Tuning an antibody Fv against the effector CFEM8

The starting design is an antibody Fv that sits across the helices of the CFEM domain of effector CFEM8, from Marssonina brunnea f. sp. multigermtubi. Every structure here is modelled, and every binding effect is predicted from those models rather than measured.

Target: QSMDGIPTCALQCLAQAVVTGGCEASDQACQCGPAREAITAAATPCLLSACTDAADLATAASVGNGMCDKYKMGGDDAAPSPSVNTPAAAAPYPT

Starting design: VH: EVQLVESGGGLVQPGRSLRLSCTASGFTFSSYAMDWVRQAPGKGLEWVAEIWRKPHNYHTEYAESVKGRFTISRDDSKSIVYLQMNSLRTEDTALYYCTRRYLIETPDGGRIVMDVWGKGTTVTVSS VL: DIQMTQSPSSVSASVGDRVTITCRASQSVFTELNWYQQKPGKAPKLLIYKASNLASGVPSRFSGSGSGTDFTLTISSLQPEDFASYFCQQNLHALRTFGGGTKVEME

A model of the two together, with the target as the first chain:
Amino acid sequence: QSMDGIPTCALQCLAQAVVTGGCEASDQACQCGPAREAITAAATPCLLSACTDAADLATAASVGNGMCDKYKMGGDDAAPSPSVNTPAAAAPYPT
Amino acid sequence: EVQLVESGGGLVQPGRSLRLSCTASGFTFSSYAMDWVRQAPGKGLEWVAEIWRKPHNYHTEYAESVKGRFTISRDDSKSIVYLQMNSLRTEDTALYYCTRRYLIETPDGGRIVMDVWGKGTTVTVSS
Amino acid sequence: DIQMTQSPSSVSASVGDRVTITCRASQSVFTELNWYQQKPGKAPKLLIYKASNLASGVPSRFSGSGSGTDFTLTISSLQPEDFASYFCQQNLHALRTFGGGTKVEME
């Protein structure tokens, strides 16, 4: 595991995909907006090849997708009303 | 009570335009991204368009089948999301739903789902 | 575009039956797949998110499984209120594509 919960196997794939999408590394507006489809398309085959552990593969896809969903629903780190919805989704969460 | 009510559907000829409205109540409308989803008679669901919130300058995305013809917009002061449909075709005939995006938080990230749907408004495009 | 193919398109079943519905993506969506239920004349309702997680209030007879391109929704013992259409939806790409649906109807 590396920073922000991204598996080590995925780091190169995600970095390269962001470059392929034409976004700066810290530019969430680009990465989650106009370039999201290009980034996802570039990252997917790379992740499938580089992440042989099924759990790492699932985590890599989940974190990336979740970061953009969070970005869309609030400011950079704020969701519209996530605290109103208790972590019931976490209770039956398989690990 | 959280509620979405669509209106503006009707019978129109191909090539004409129609504007759908979706009025939201029971929640802080400006805090949520919104979508339109349609369902042709006897068919499945088709995502049509999405609109983000004010901090993202109301960014929009469209399904390829409607890009260039449909425009989604919102008025946060009235709690309304709109779908302007131009150059209508017979294949646009459907029940049009307005939906609210909701973020379910998970230990490894969040997931957007469409948690609130209206009852829909029917658009029929027929010569 | 990611195409989502559901099968069967319909199934006739009786109360108490085990019903299995499949969804296939044209390319990997990992675990980023939701299932929605739509009862006749009603708007869709979320059943399952992230392939296998039950939404709040969904009975435990519903379960989801799969990853990559192949996904399954199972109803372990069909109840009268489960006669409905079921739709998968991929949640990996911005164009949140739905499957064509599977109608579960009374035999």

H: and L: mark the binder's heavy and light chains, and residues without a prefix belong to the target. Numbering is sequential along each chain.

CDR-H2 and CDR-H3 gather around the stretch from D69 to G74, with H:R101 close to the similarly charged K72. On the light chain, L:F30 lies against T44, L48, L57 and A61, while CDR-L3 reaches E37, T40 and N65. Each step edits the baseline, the best design so far.

Problem: H:S31 grazes M73, H:W52 rests against K72, and H:P107 brushes A90. Would H:S31->A, H:W52->T and H:P107->Y make the binder better?

Solution: Probably not; predicted binding is worse. The variant has no reliable pose to inspect. Losing the broad tryptophan ring beside K72 is a plausible cause, but the three edits cannot be separated.

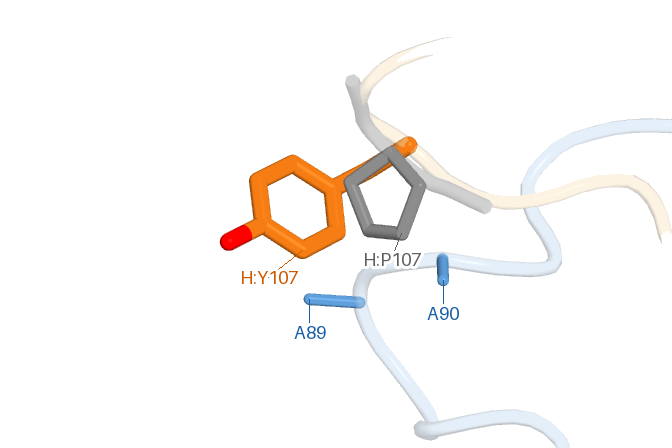
H:P107->Y near A89 and A90, with the old binder laid onto the new pose, the old side chain gray, the new one orange and target residues blue. Throughout, dashed lines are the polar contacts of just the one model drawn; only those that persist from model to model count as bonds in the text.

Problem: H:Y102 skims M73 and S81, while the backbones of H:D108 and L:N91 hydrogen-bond to S62 and N65, respectively. Should a variant with H:Y102->E, H:D108->S and L:N91->Q get priority?

Solution: There is no particular reason; predicted binding is about the same. The serine bonds to S62, and the glutamine adds a bond to D69. The pose shifts and bonds to G74 and E37 disappear, so gains and losses may cancel.

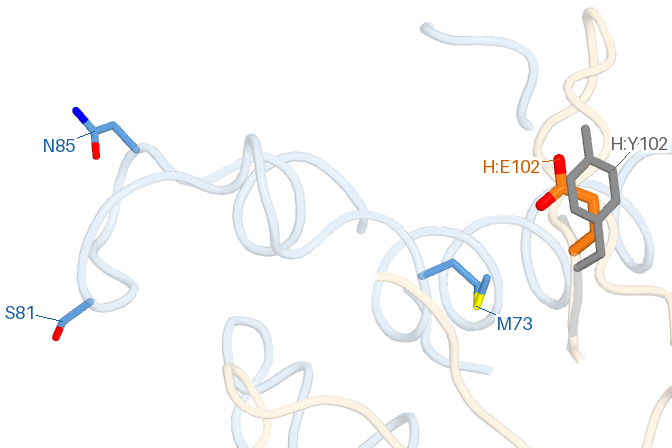
H:Y102->E with M73, S81 and N85.

Problem: H:A33 only just reaches M73, H:D108 has its backbone bond to S62, and L:L95 grazes E37. Do H:A33->V, H:D108->S and L:L95->K enhance binding?

Solution: Yes, they are predicted to, and all three join the baseline. The valine settles against M73, while the serine and lysine make only glancing contact. Elsewhere, H:E50 forms a salt bridge with K72 and H:W52 reaches C32. A larger nonpolar side chain probably suits the methionine, though the credit belongs to the set.

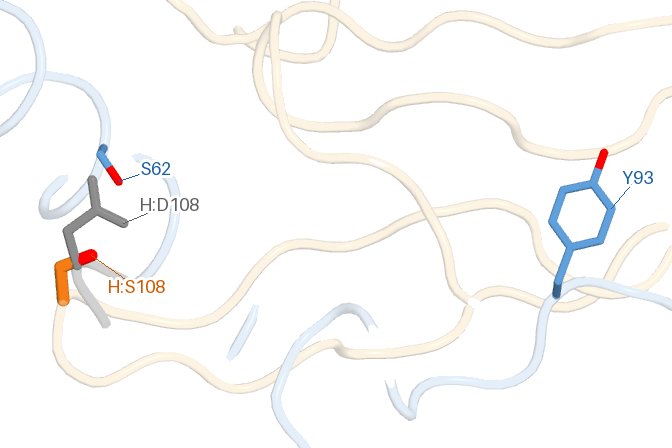
H:D108->S with target residues S62 and Y93.

Problem: H:S31 now bonds to the D77 backbone and touches A79, H:Y102 rests on P82, and H:G110 skims G66, D69 and K70. Can H:S31->K, H:Y102->S and H:G110->V together out-bind the baseline?

Solution: No, the prediction is roughly a tie. The lysine forms a salt bridge with D77, the serine stays on P82, and the valine meets G66 and K70. These gains may be offset on the light chain, where L:F30 loses L48 and L:H93 loses E37.

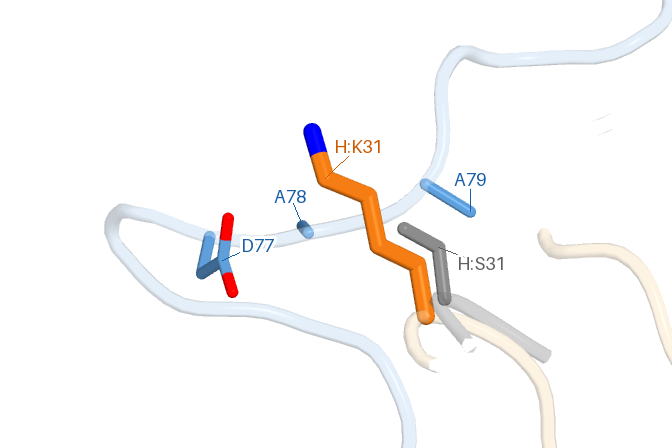
H:S31->K with D77, A78 and A79.

Problem: H:S31 touches D77 and A79, and H:W52 spans C32, G33, Y71 and K72. H:H56 lies against Y71 and K72, bonding to the Y71 backbone. If H:S31->K, H:W52->L and H:H56->N were made, would binding suffer?

Solution: Yes, it is expected to. The lysine lies along D77 to A79, but the leucine keeps only K72 and the asparagine hardly reaches the target. Removing both CDR-H2 rings probably leaves too little surface to cover this patch.

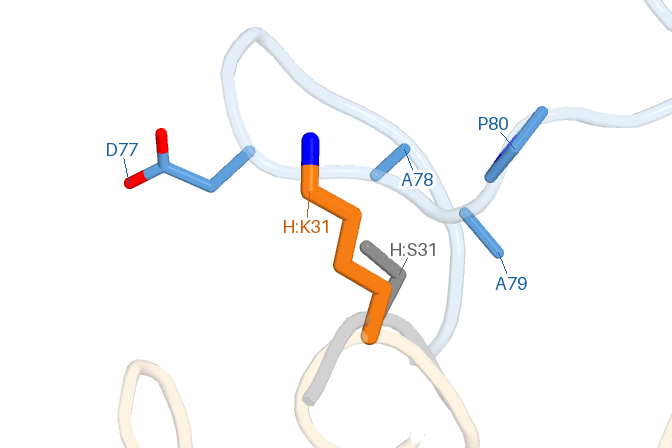
H:S31->K with D77, A78, A79 and P80.

Problem: H:G110 has only faint contact with G66, D69 and K70. Which binds more strongly, the baseline or H:G110->V alone?

Solution: The baseline is predicted to be stronger. The valine leans on K70, but H:I112 loses its backbone bond to D69 and L:H93 lets go of E37. A branched residue may restrict a loop that glycine keeps flexible, although the earlier tie with this valine suggests that any cost depends on the accompanying edits.

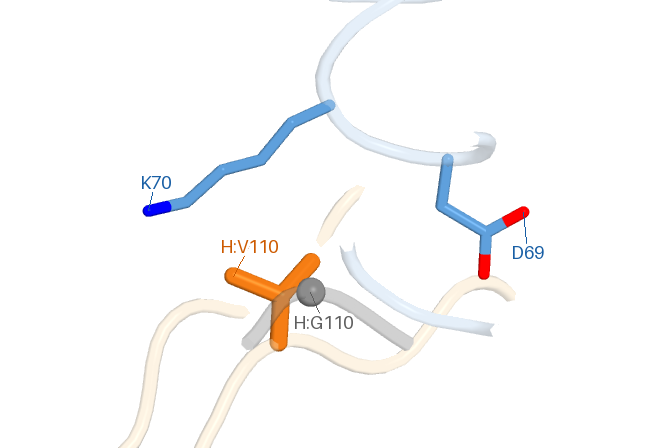
H:G110->V with D69 and K70.

Problem: H:S31 touches D77 and A79, H:W52 covers its patch around K72, and L:F30 nestles among T44, L47, L48, L57 and A61. Would H:S31->V, H:W52->M and L:F30->G make the binder better?

Solution: Probably not; predicted binding is far worse, and no dependable pose emerges. Each chain loses an aromatic ring, and glycine offers the hydrophobic patch nothing in its place. That is a likely explanation, though no edit is isolated.

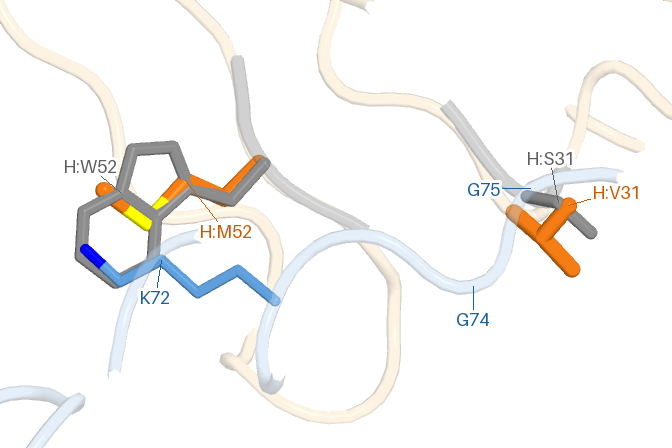
H:S31->V and H:W52->M near K72, G74 and G75, with the old binder laid onto the new pose.

Problem: L:N91 bonds to N65 through its backbone. Should L:N91->Q on its own get priority?

Solution: Not particularly; computed binding is about unchanged. Glutamine keeps the bond, as one might expect of a backbone interaction. H:Y32 gains contact with A78 and A79 while L:H93 loses E37, perhaps an even trade.

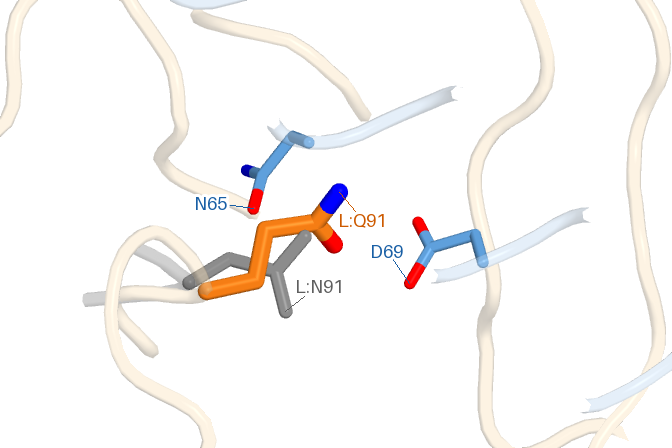
L:N91->Q with N65 and D69.

Problem: H:H56 touches Y71 and K72, L:N91 bonds to N65, and L:L92 rests on T40. Do H:H56->N, L:N91->T and L:L92->Y enhance binding?

Solution: No, modelled binding is essentially unaltered. The hydrogen bonds to Y71 and N65 survive, and the tyrosine stretches from T40 to A61. Its extra reach may make up for the lost histidine packing.

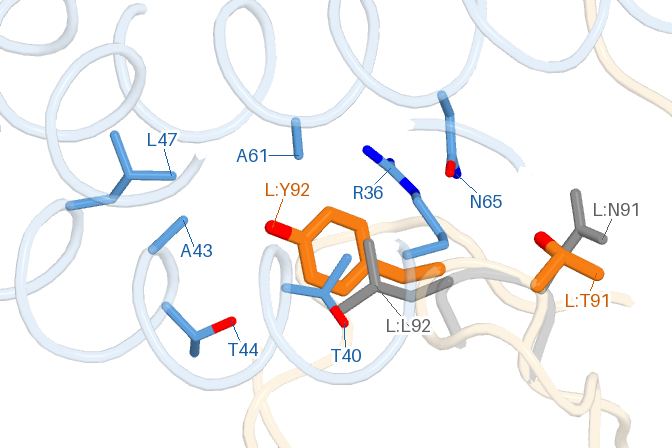
L:L92->Y and L:N91->T with nearby target residues including T40, A61 and N65.

Problem: H:R101 sits near K72, H:G110 skims G66, D69 and K70, and H:R111 touches and hydrogen-bonds to S62. Can H:R101->E, H:G110->V and H:R111->T together out-bind the baseline?

Solution: Yes, they are predicted to, and all three are carried forward. The glutamate forms a salt bridge with K72, the valine fits against G66 and K70, and the threonine merely brushes D69. Turning repulsion into attraction at K72 is the likeliest reason, especially as the valine alone fares worse, but no variant isolates the charge reversal.

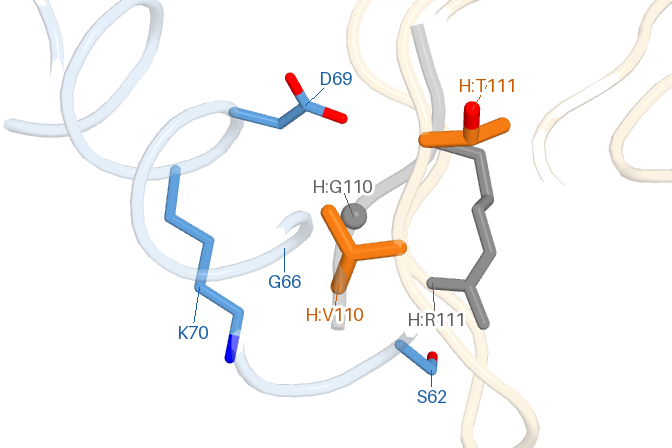
H:G110->V and H:R111->T with S62, G66, D69 and K70.

Problem: H:H56 still touches Y71 and K72, H:T111 brushes D69, and L:N91 now bonds to both N65 and D69. If H:H56->N, H:T111->S and L:N91->T were made, would binding suffer?

Solution: Yes, predicted binding drops. The asparagine keeps the Y71 bond without the packing, the serine still grazes D69, and L:T91 bonds only to N65. The pose shifts, and H:R53 loses its bond to G74 and its salt bridge with D77. Two of these edits also appear in a tie, so the cost probably depends on context.

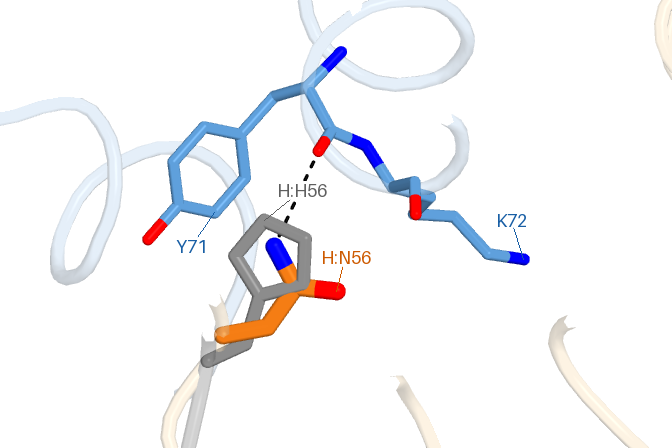
H:H56->N with Y71 and K72.

Problem: H:H56 both covers Y71 and K72 and bonds to the Y71 backbone. Which binds more strongly, H:H56->F or the baseline?

Solution: Neither; they are predicted to be about equivalent. Phenylalanine keeps the packing in a shifted pose but cannot form the hydrogen bond. That suggests the bond is dispensable when a ring fills the space.

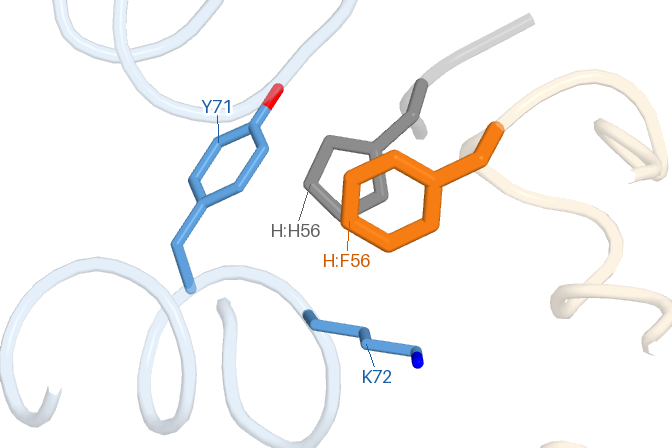
H:H56->F with Y71 and K72.

Problem: H:Y102 rests on P82, H:E105 has a salt bridge with K70, and L:N91 bonds to N65 and D69. Would H:Y102->D, H:E105->F and L:N91->L make the binder better?

Solution: Probably not; computed binding is far worse, and the pose is too uncertain to read. Nonpolar side chains cannot replace the salt bridge to K70 or the hydrogen bond to D69, which may leave those charges poorly partnered. The aspartate could also contribute.

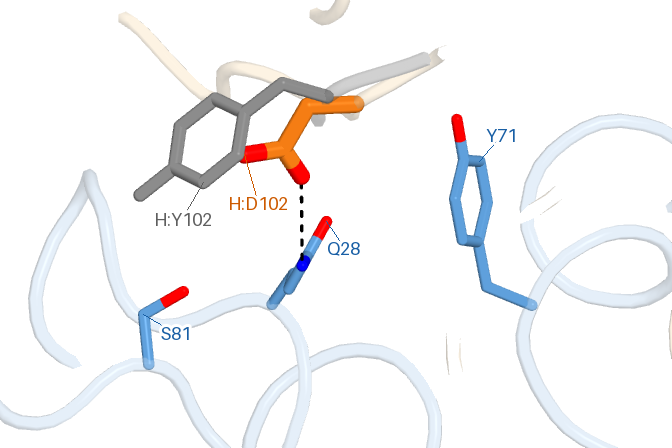
H:Y102->D near Q28, Y71 and S81, with the old binder laid onto the new pose.

Problem: In the current baseline, L:N91 bonds to N65 through its backbone and to D69 through its side chain. Should L:N91->Q get priority here?

Solution: Yes, modestly; predicted binding rises slightly, and the edit is kept. Glutamine retains the N65 bond and gives up the one to D69. Elsewhere, H:E105 closes against K70, and L:E32 no longer crowds the similarly charged D69. These indirect changes may explain a gain that the glutamine's own contacts do not.

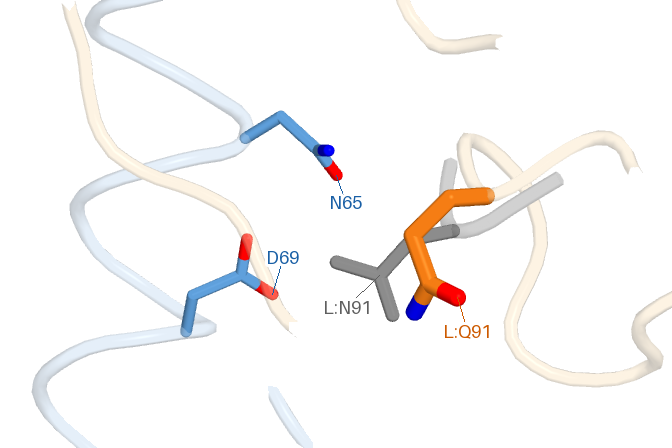
L:N91->Q with N65 and D69.

That step gives the best design of the series, predicted to bind far better than the start and with a confidently modelled interface. It carries H:A33->V, H:R101->E, H:D108->S, H:G110->V, H:R111->T, L:N91->Q and L:L95->K.

Final design: VH: EVQLVESGGGLVQPGRSLRLSCTASGFTFSSYVMDWVRQAPGKGLEWVAEIWRKPHNYHTEYAESVKGRFTISRDDSKSIVYLQMNSLRTEDTALYYCTREYLIETPSGVTIVMDVWGKGTTVTVSS VL: DIQMTQSPSSVSASVGDRVTITCRASQSVFTELNWYQQKPGKAPKLLIYKASNLASGVPSRFSGSGSGTDFTLTISSLQPEDFASYFCQQQLHAKRTFGGGTKVEME

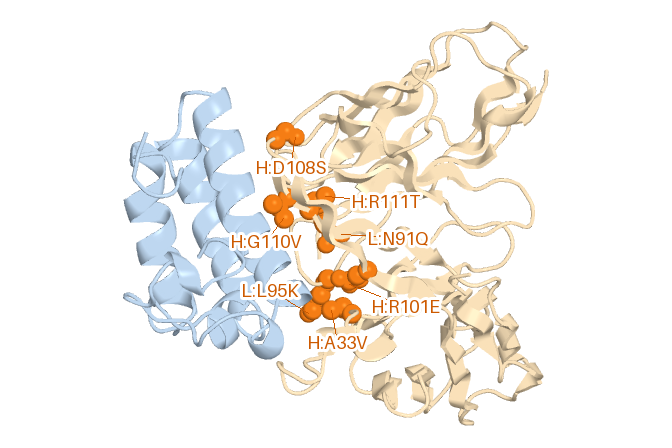
The final complex, with the target pale blue, the binder pale orange and the side chains that differ from the start as orange spheres.

The predictions favor acidic partners for the target's lysines, with H:E50 and H:E101 at K72 and H:E105 at K70. They also favor nonpolar side chains around M73, supplied by H:V33, H:L103 and H:I112. Large aromatic rings appear to anchor both chains: H:W52 across C32, G33, Y71 and K72, and L:F30 on the patch around L48 and L57. Polar contacts complete the interface, from H:R53 to the K72 and G74 backbones and to D77, and from the light chain to N65 and E37.

There is some freedom at H:56, where histidine and phenylalanine fare alike, while L:91 is best served by asparagine or glutamine. Valine at H:110 is favored only alongside the other CDR-H3 edits of its step. The predictions argue against combinations that shrink the aromatic anchors, keep a positive charge at H:101, or replace the polar partners of K70 and D69 with nonpolar side chains.